A binder for this site on the Lysobacter HPF/RaiA family ribosome-associated protein faces a mixed chemical problem. The surface is mostly helical, with leucines and valines lying among aspartates and arginines, so covering its nonpolar groups also means accommodating its charges. All structures and effects described here come from computation, not experiment.

Target sequence: MPYTPEQIEAEFQRLSATLARVQARAGRGLDYELERRLDAHRRTLSDMVGADGAVLVLDTVNAGKQAMGQERPGDYLAAMETSRRTLALVLRRLRHRAEAA

Starting minibinder, 82 residues: SEAELRARVAEQVKAIARAYKDELVARAKAGQGFAVIQVRFTGPDGKPYRAVLVLVGDELYASFHNEDSGKLPQLIYVEKPN

Predicted starting complex, target first:
């Protein structure tokens, strides 16, 4: 059964919320619960968007994990946001195609 | 300067993206109407960078940053495919 645009958007919003928590806690060392949540988001969203989209999902999740691991996380937080915006670009296209049907 | 380096990396990424254009177009046609290729390269500063090259519809984008530090992140519009 294909995923609806609403399901994909909901999962993207959940990932975005977890990334906001990463940003809020950055510089405080690794947070295994946030890491676990990022991994779950990666698996779920990657299934929704296919192999090519999964590259973007992984890019975003890895930047978030790198930010959590840094004493000075600001550069990786910026990389995380850039990757998230790139992912959003693709998801907007997928939604637009579904809605045009 | 940082601004100059940012611009030079962006130009390098555009050249790389253009080199992958035909492959991205073919993969997008075979798939979901978009395609993504990840590449790694050495920037003009000698540092490692990672880029994701994205074709969405008929538009080519690239997202990249310094792989070791996260520095100089950008999302740029490269071009439409031929």
């Amino acid at each position: 059964m294909p995923y609806t645009p609403e399901q994909i958007e909901a999962e993207f919003q959940r990932l975005s919320a977890t990334l906001a928590r990463v940003q809020a806690r950055a510089g405080r060392g690794l947070d295994y619960e946030l890491e676990r949540r990022l991994d779950a988001h990666r698996r779920t969203l990657s299934d929704m968007v296919g192999a090519d989209g999964a590259v973007l999902v992984l890019d975003t999740v890895n930047a978030g994990k790198q930010a959590m691991g840094q004493e000075r996380p600001g550069d990786y937080l910026a990389a995380m946001e850039t990757s998230r915006r790139t992912l959003a670009l693709v998801l907007r296209r997928l939604r637009h195609r579904a809605e045009a049907a | 300067s940082e601004a100059e380096l940012r611009a030079r990396v962006a130009e390098q990424v555009k050249a790389i993206a253009r080199a992958y254009k035909d492959e991205l177009v073919a993969r997008a046609k075979a798939g979901q109407g978009f395609a993504v290729i990840q590449v790694r390269f050495t920037g003009p500063d000698g540092k490692p960078y990672r880029a994701v090259l994205v074709l969405v519809g008929d538009e080519l984008y690239a997202s990249f940053h310094n792989e070791d530090s996260g520095k100089l992140p950008q999302l740029i519009y490269v071009e439409k495919p031929n």

Each candidate is made from the incumbent, the best design so far, which is initially this starting sequence.

## Candidate 1: positions 35 and 67

The binder mutations are alanine 35 to glutamate and glutamate 67 to histidine. Ala35, on strand 1, grazes target Asp52, while loop residue Glu67 makes a backbone hydrogen bond to target Tyr76. With both in place, the binder is predicted to underperform the incumbent by far. His67 finds no steady partner, and Glu35 sits near Asp52, where like charges probably repel.

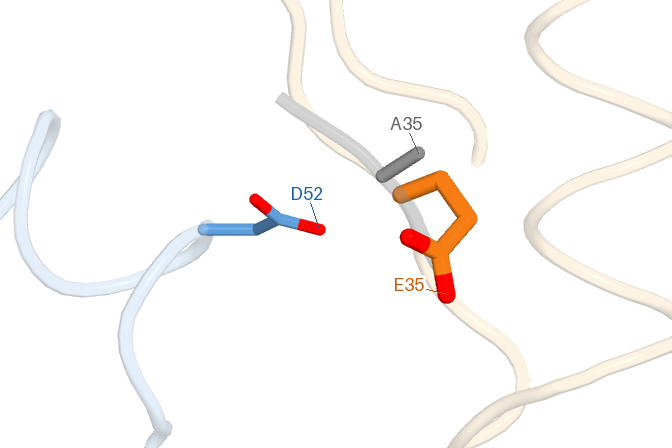
Alanine 35 to glutamate beside target Asp52, with the old side chain gray, the new one orange and the target blue. The close-ups each come from a single predicted structure, whose polar contacts are dashed; some don't hold up in repeat predictions, and the text doesn't count them.

## Candidate 2: positions 63 and 67

Next come serine 63 to threonine and glutamate 67 to leucine. Ser63, on strand 3, hydrogen-bonds to target Thr86, and Glu67 to target Tyr76. When the pair is modeled, the complex is essentially unaffected, and the incumbent stays. Thr63 rests against target Thr82 and Leu67 disengages. New packing may offset the lost bonds.

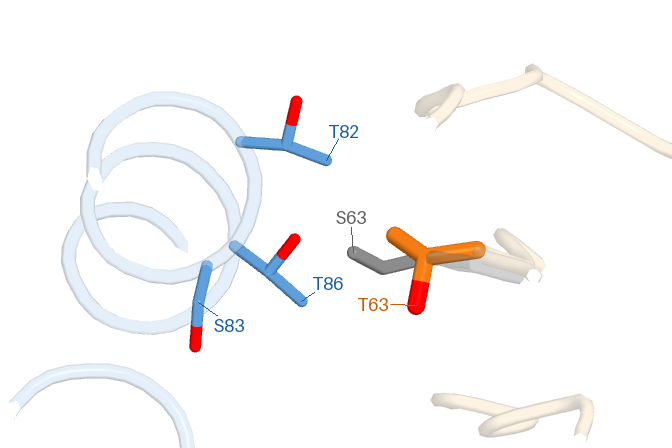
Serine 63 to threonine, with target Thr82, Ser83 and Thr86.

## Candidate 3: positions 52 and 61

Valine 52 to methionine on strand 2 accompanies tyrosine 61 to arginine on strand 3. The original residues touch target Leu56 and Leu89, respectively. If these mutations are made, the binder is expected to bind worse. Met52 additionally reaches target Val55 and Asp59, and Arg61 still meets Leu89, but polar links to target Asp52 disappear. Arginine may be a poor neighbor for leucine.

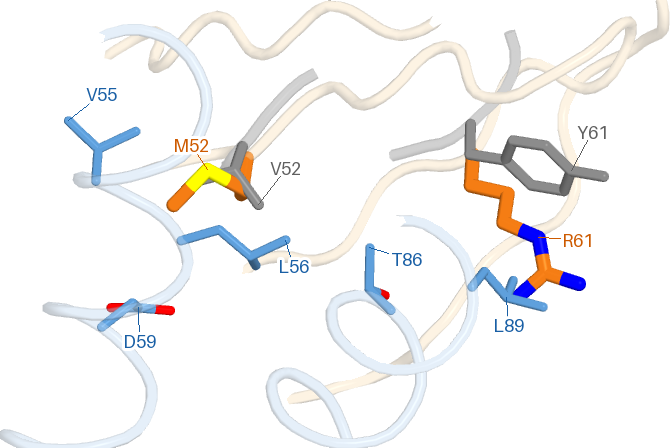
Valine 52 to methionine and tyrosine 61 to arginine, with target Val55, Leu56, Asp59 and Leu89.

## Candidate 4: positions 32 and 70

Two loop residues change, glutamine 32 to valine and glycine 70 to methionine. Gln32 skims the target around Leu94 and Arg97, and Gly70 around Tyr76. Predicted binding stays put, and neither mutation is kept. Val32 settles against target Leu94 and Arg97, and Met70 against target Ala63, Tyr76 and Ala79, but losses elsewhere may cancel these gains.

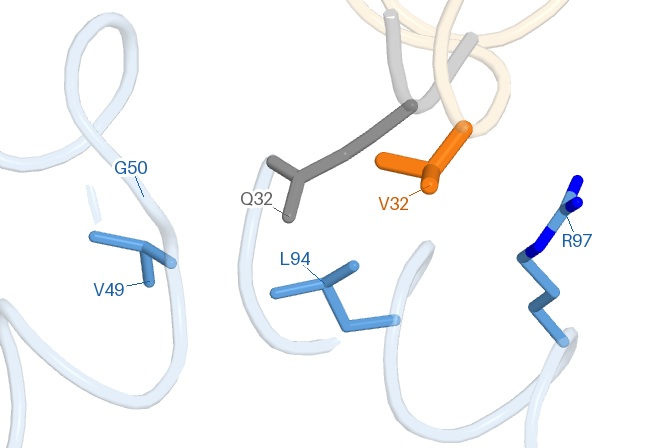
Glutamine 32 to valine, with target Val49, Gly50, Leu94 and Arg97.

## Candidate 5: positions 35 and 36

Alanine 35 to glutamate returns, with valine 36 to isoleucine. Ala35 brushes target Asp52; Val36 makes a backbone hydrogen bond to it and also covers target Val55 and Leu56. With these mutations in place, the modeled binder appears to underperform the incumbent. Ile36 retains only Leu56, and Glu35 again approaches Asp52, strengthening the case for repulsion.

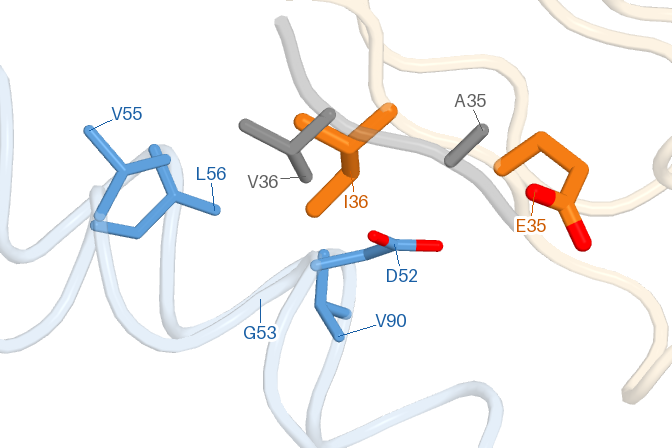
Valine 36 to isoleucine and alanine 35 to glutamate, with target Asp52, Val55 and Leu56.

## Candidate 6: positions 33 and 73

This candidate changes glycine 33 to alanine and proline 73 to leucine, both in loops. Gly33 grazes target Arg97, while Pro73 lies against target Ala78, Ala79 and Thr82. When the pair is modeled, the complex is destabilized. Ala33 makes only glancing contacts, and Leu73 holds none steadily, suggesting that leucine fits poorly where compact proline sits.

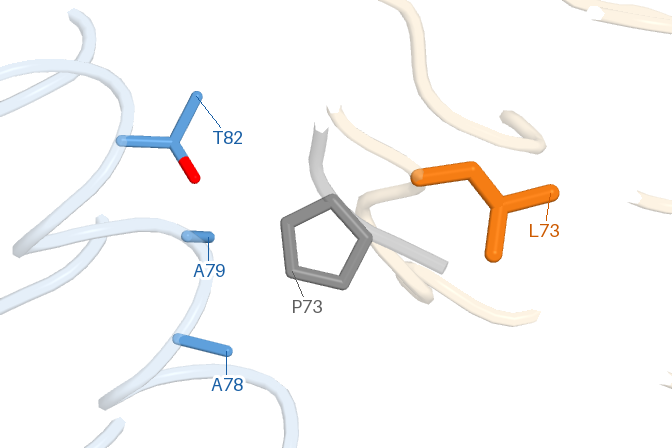
Proline 73 to leucine, with target Ala78, Ala79 and Thr82.

## Candidate 7: positions 35 and 56

Alanine 35 to glycine is paired with valine 56 to lysine. Ala35 just reaches target Asp52, and Val56, on strand 2, leans on target Arg93. If both are made, binding is predicted to be worse. Gly35 remains peripheral, while Lys56 touches target Leu89 and Arg93. Adjacent positive charges or a more flexible strand could be responsible.

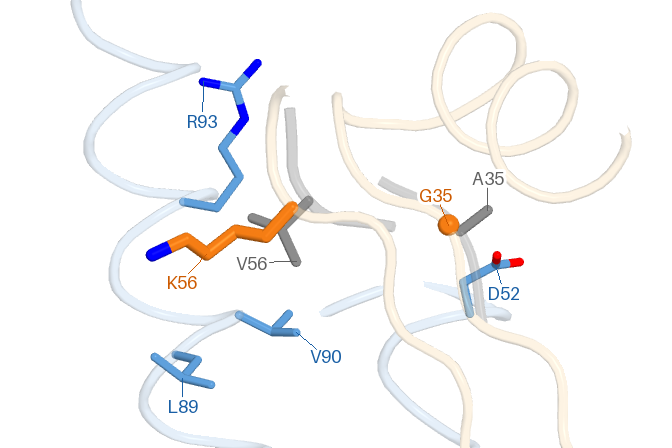
Valine 56 to lysine and alanine 35 to glycine, with target Asp52, Leu89, Val90 and Arg93.

## Candidate 8: positions 34 and 38

Strand 1 receives phenylalanine 34 to aspartate and glutamine 38 to methionine. Phe34 spans target Asp52, Gly53, Val90 and Leu94, whereas Gln38 brushes target Val55. Predicted binding goes down sharply. Met38 engages Asp52 and Val55, but Asp34 merely grazes target Arg93 and Arg97. Trading an aromatic ring for a carboxylate at a largely nonpolar patch is the likely cost, although the two mutations are not separated.

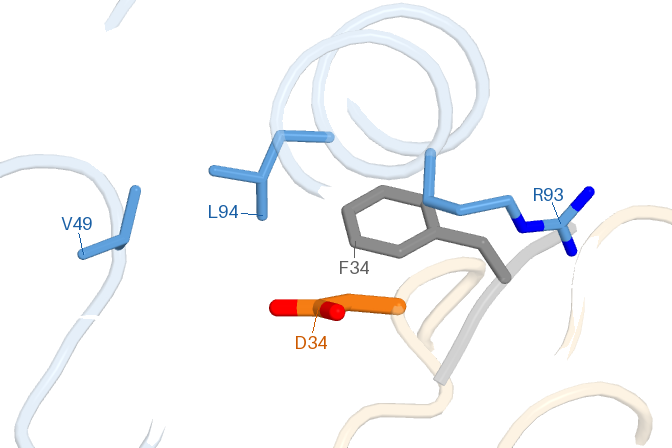
Phenylalanine 34 to aspartate, with the old binder laid onto the new pose beside target Val49, Arg93 and Leu94.

## Candidate 9: positions 50 and 61

Arginine 50 to lysine joins tyrosine 61 to arginine. Arg50, on strand 2, forms a salt bridge with target Asp59, and Tyr61 covers target Leu89. With both in place, the binder is predicted to fall far short of the incumbent. Arg61 keeps Leu89, but Lys50 loses the bridge. Charge alone may not replace arginine's reach and hydrogen-bonding geometry.

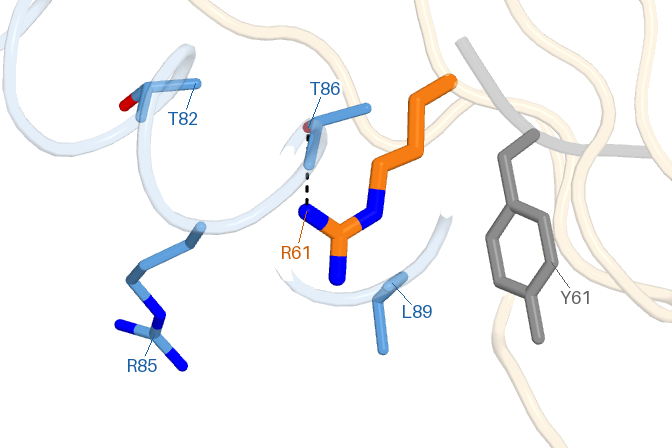
Tyrosine 61 to arginine, with target Thr82, Arg85, Thr86 and Leu89.

## Candidate 10: positions 27 and 68

The mutations are arginine 27 to tyrosine and aspartate 68 to glutamine. Arg27, on helix 1, forms a salt bridge with target Asp52; loop residue Asp68 makes a backbone hydrogen bond to target Tyr76. The modeled complex is about as stable as before, and the incumbent stays. Neither new residue holds a contact, so both interactions seem dispensable.

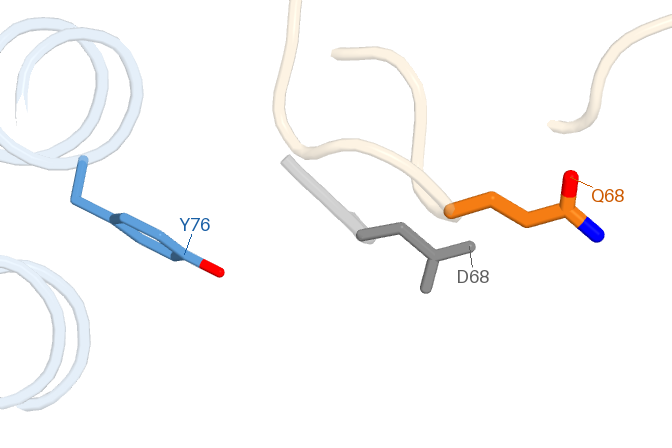
Aspartate 68 to glutamine, with target Tyr76.

## Candidate 11: positions 69 and 70

Loop neighbors change, serine 69 to threonine and glycine 70 to alanine. Ser69 makes a backbone hydrogen bond to target Tyr76, and Gly70 skims target Asp75, Tyr76 and Ala79. If both are made, the binder is expected to bind better, and this candidate becomes the incumbent. Thr69 loses the bond, but Ala70 nestles against Asp75 and Tyr76. Its methyl group may fill space and steady the loop, though either mutation could contribute.

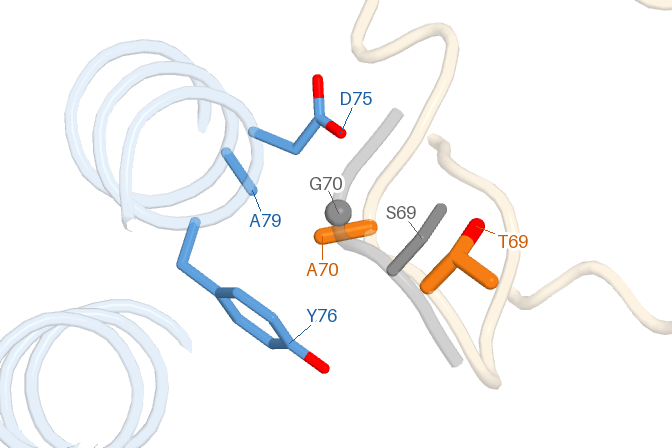
Glycine 70 to alanine and serine 69 to threonine, with target Asp75, Tyr76 and Ala79.

## Candidate 12: positions 71 and 73

The same loop receives lysine 71 to glutamate and proline 73 to phenylalanine. Lys71 forms a salt bridge with target Asp75, and Pro73 now touches target Ala78 and Ala79. Computed binding goes down. Phe73 keeps both alanines, while Glu71 faces Asp75, probably turning attraction into repulsion.

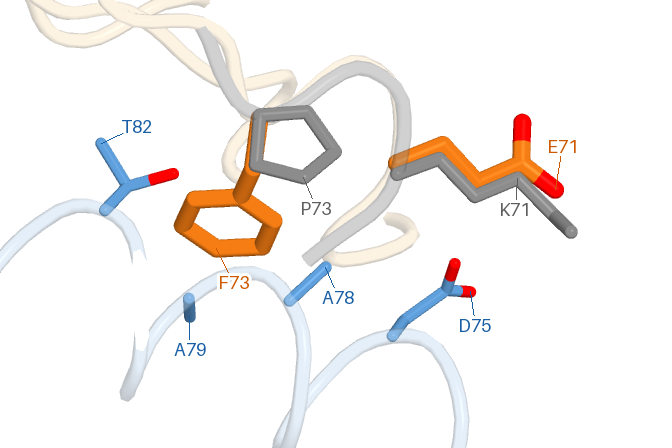
Proline 73 to phenylalanine and lysine 71 to glutamate, with target Asp75, Ala78, Ala79 and Thr82.

## Candidate 13: positions 36 and 73

Valine 36 to tyrosine accompanies proline 73 to leucine. Val36 contacts target Asp52, Val55 and Leu56, and Pro73 target Ala78 and Ala79. With these in place, the binder is predicted to trail the incumbent by a wide margin. Its placement is too uncertain to assign contacts, so crowding by the larger side chains is only a conjecture.

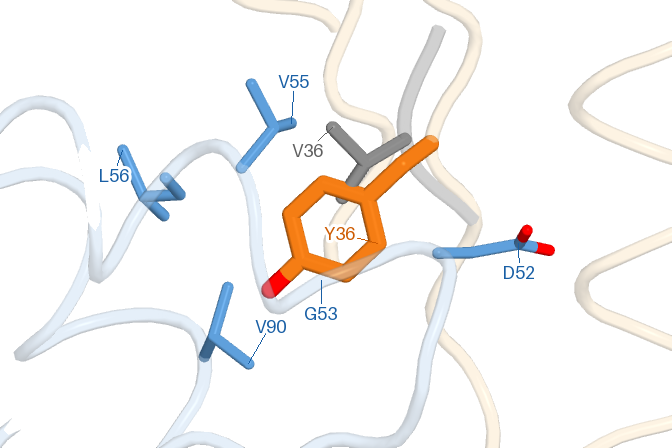
Valine 36 to tyrosine, with target Asp52, Val55 and Leu56.

## Candidate 14: positions 33 and 69

Next are glycine 33 to glutamate and threonine 69 to tryptophan. In the incumbent, Gly33 makes a backbone hydrogen bond to target Arg93, and Thr69 grazes target Asp75 and Tyr76. When both are modeled, the complex is destabilized. Glu33 gains a salt bridge with Arg93, but Trp69 hardly engages. Weakened contacts at binder Gln32 and Val36 may outweigh the bridge.

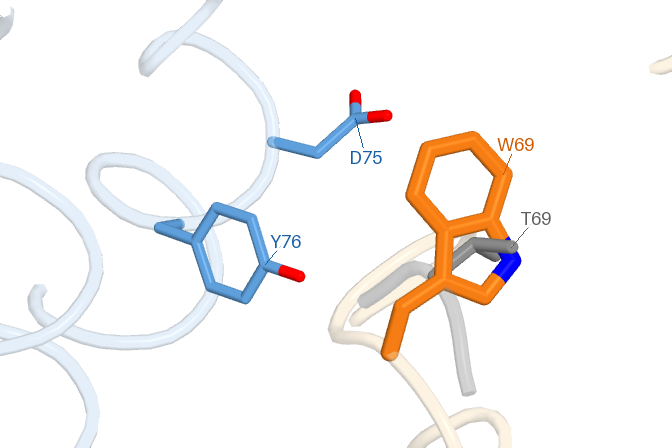
Threonine 69 to tryptophan, with target Asp75 and Tyr76.

## Candidate 15: positions 61 and 70

Tyrosine 61 to phenylalanine comes with alanine 70 to aspartate. Tyr61 touches target Leu89, and Ala70 target Asp75 and Tyr76. If both are made, the binder is predicted to bind worse. Phe61 preserves its contact, whereas Asp70 keeps only Tyr76, plausibly because Asp75 repels it.

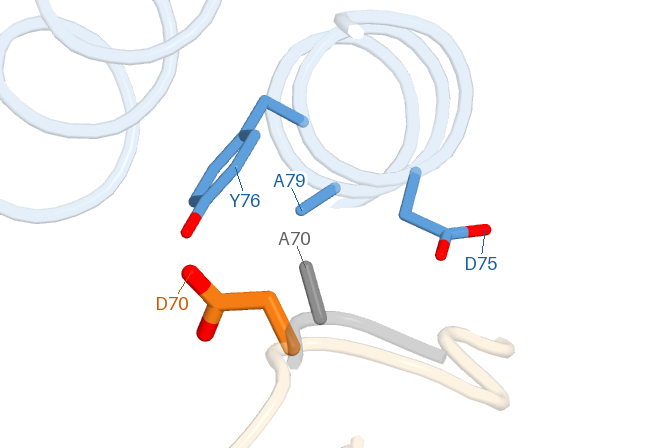
Alanine 70 to aspartate, with target Asp75, Tyr76 and Ala79.

## Candidate 16: positions 32 and 73

The mutations are glutamine 32 to arginine and proline 73 to serine. Gln32 now rests on target Leu94 and makes a backbone hydrogen bond to target Arg97; Pro73 touches target Ala78 and Ala79. Predicted binding goes up, and both mutations are kept. Arg32 preserves its predecessor's contacts and adds a hydrogen bond to the backbone of target Met48. Ser73 hydrogen-bonds to target Thr82 and the Ala78 backbone. These bonds probably outweigh contacts lost at target Asp52, but neither mutation is tested alone.

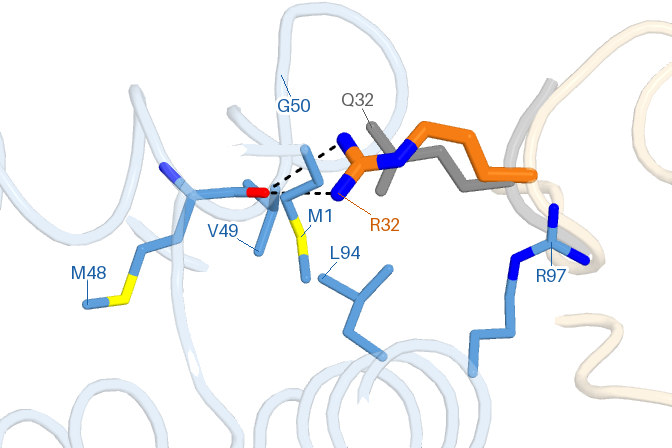
Glutamine 32 to arginine, with target Met48, Leu94 and Arg97.

## What the target asks of a binder

Candidate 16 is the best design overall and is predicted to bind far better than the start. It carries Arg32, Thr69, Ala70 and Ser73.

Final sequence: SEAELRARVAEQVKAIARAYKDELVARAKAGRGFAVIQVRFTGPDGKPYRAVLVLVGDELYASFHNEDTAKLSQLIYVEKPN

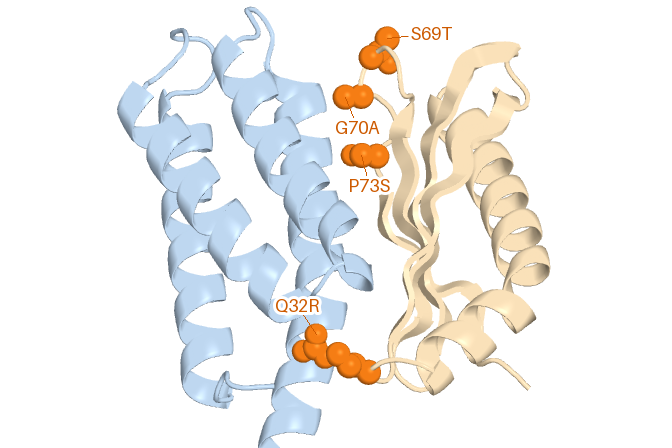
The final complex, with the target pale blue, the binder pale orange and the side chains that differ from the start as orange spheres.

The predictions favor a nonpolar center on the binder's strands: aromatic Phe34 against target Val90 and Leu94, valines 36, 52 and 54 around target Leu56, and Val56, Tyr61 and Leu75 against target Leu89. Around it they favor matched polar groups, with binder Arg50 and Lys71 opposite target Asp59 and Asp75, and binder Ser63 bonded to target Thr86. In the binder's loops, they favor a long hydrogen-bond donor at 32, glycine at 33, a small nonpolar residue at 70 and a small hydroxyl-bearing one at 73.

Because the mutations come in pairs, these preferences are inferences. On that basis, the predictions disfavor acidic binder residues at 34, 35, 70 and 71, positive charges at 56 and 61, lysine in place of Arg50, and added bulk at 36 or 73.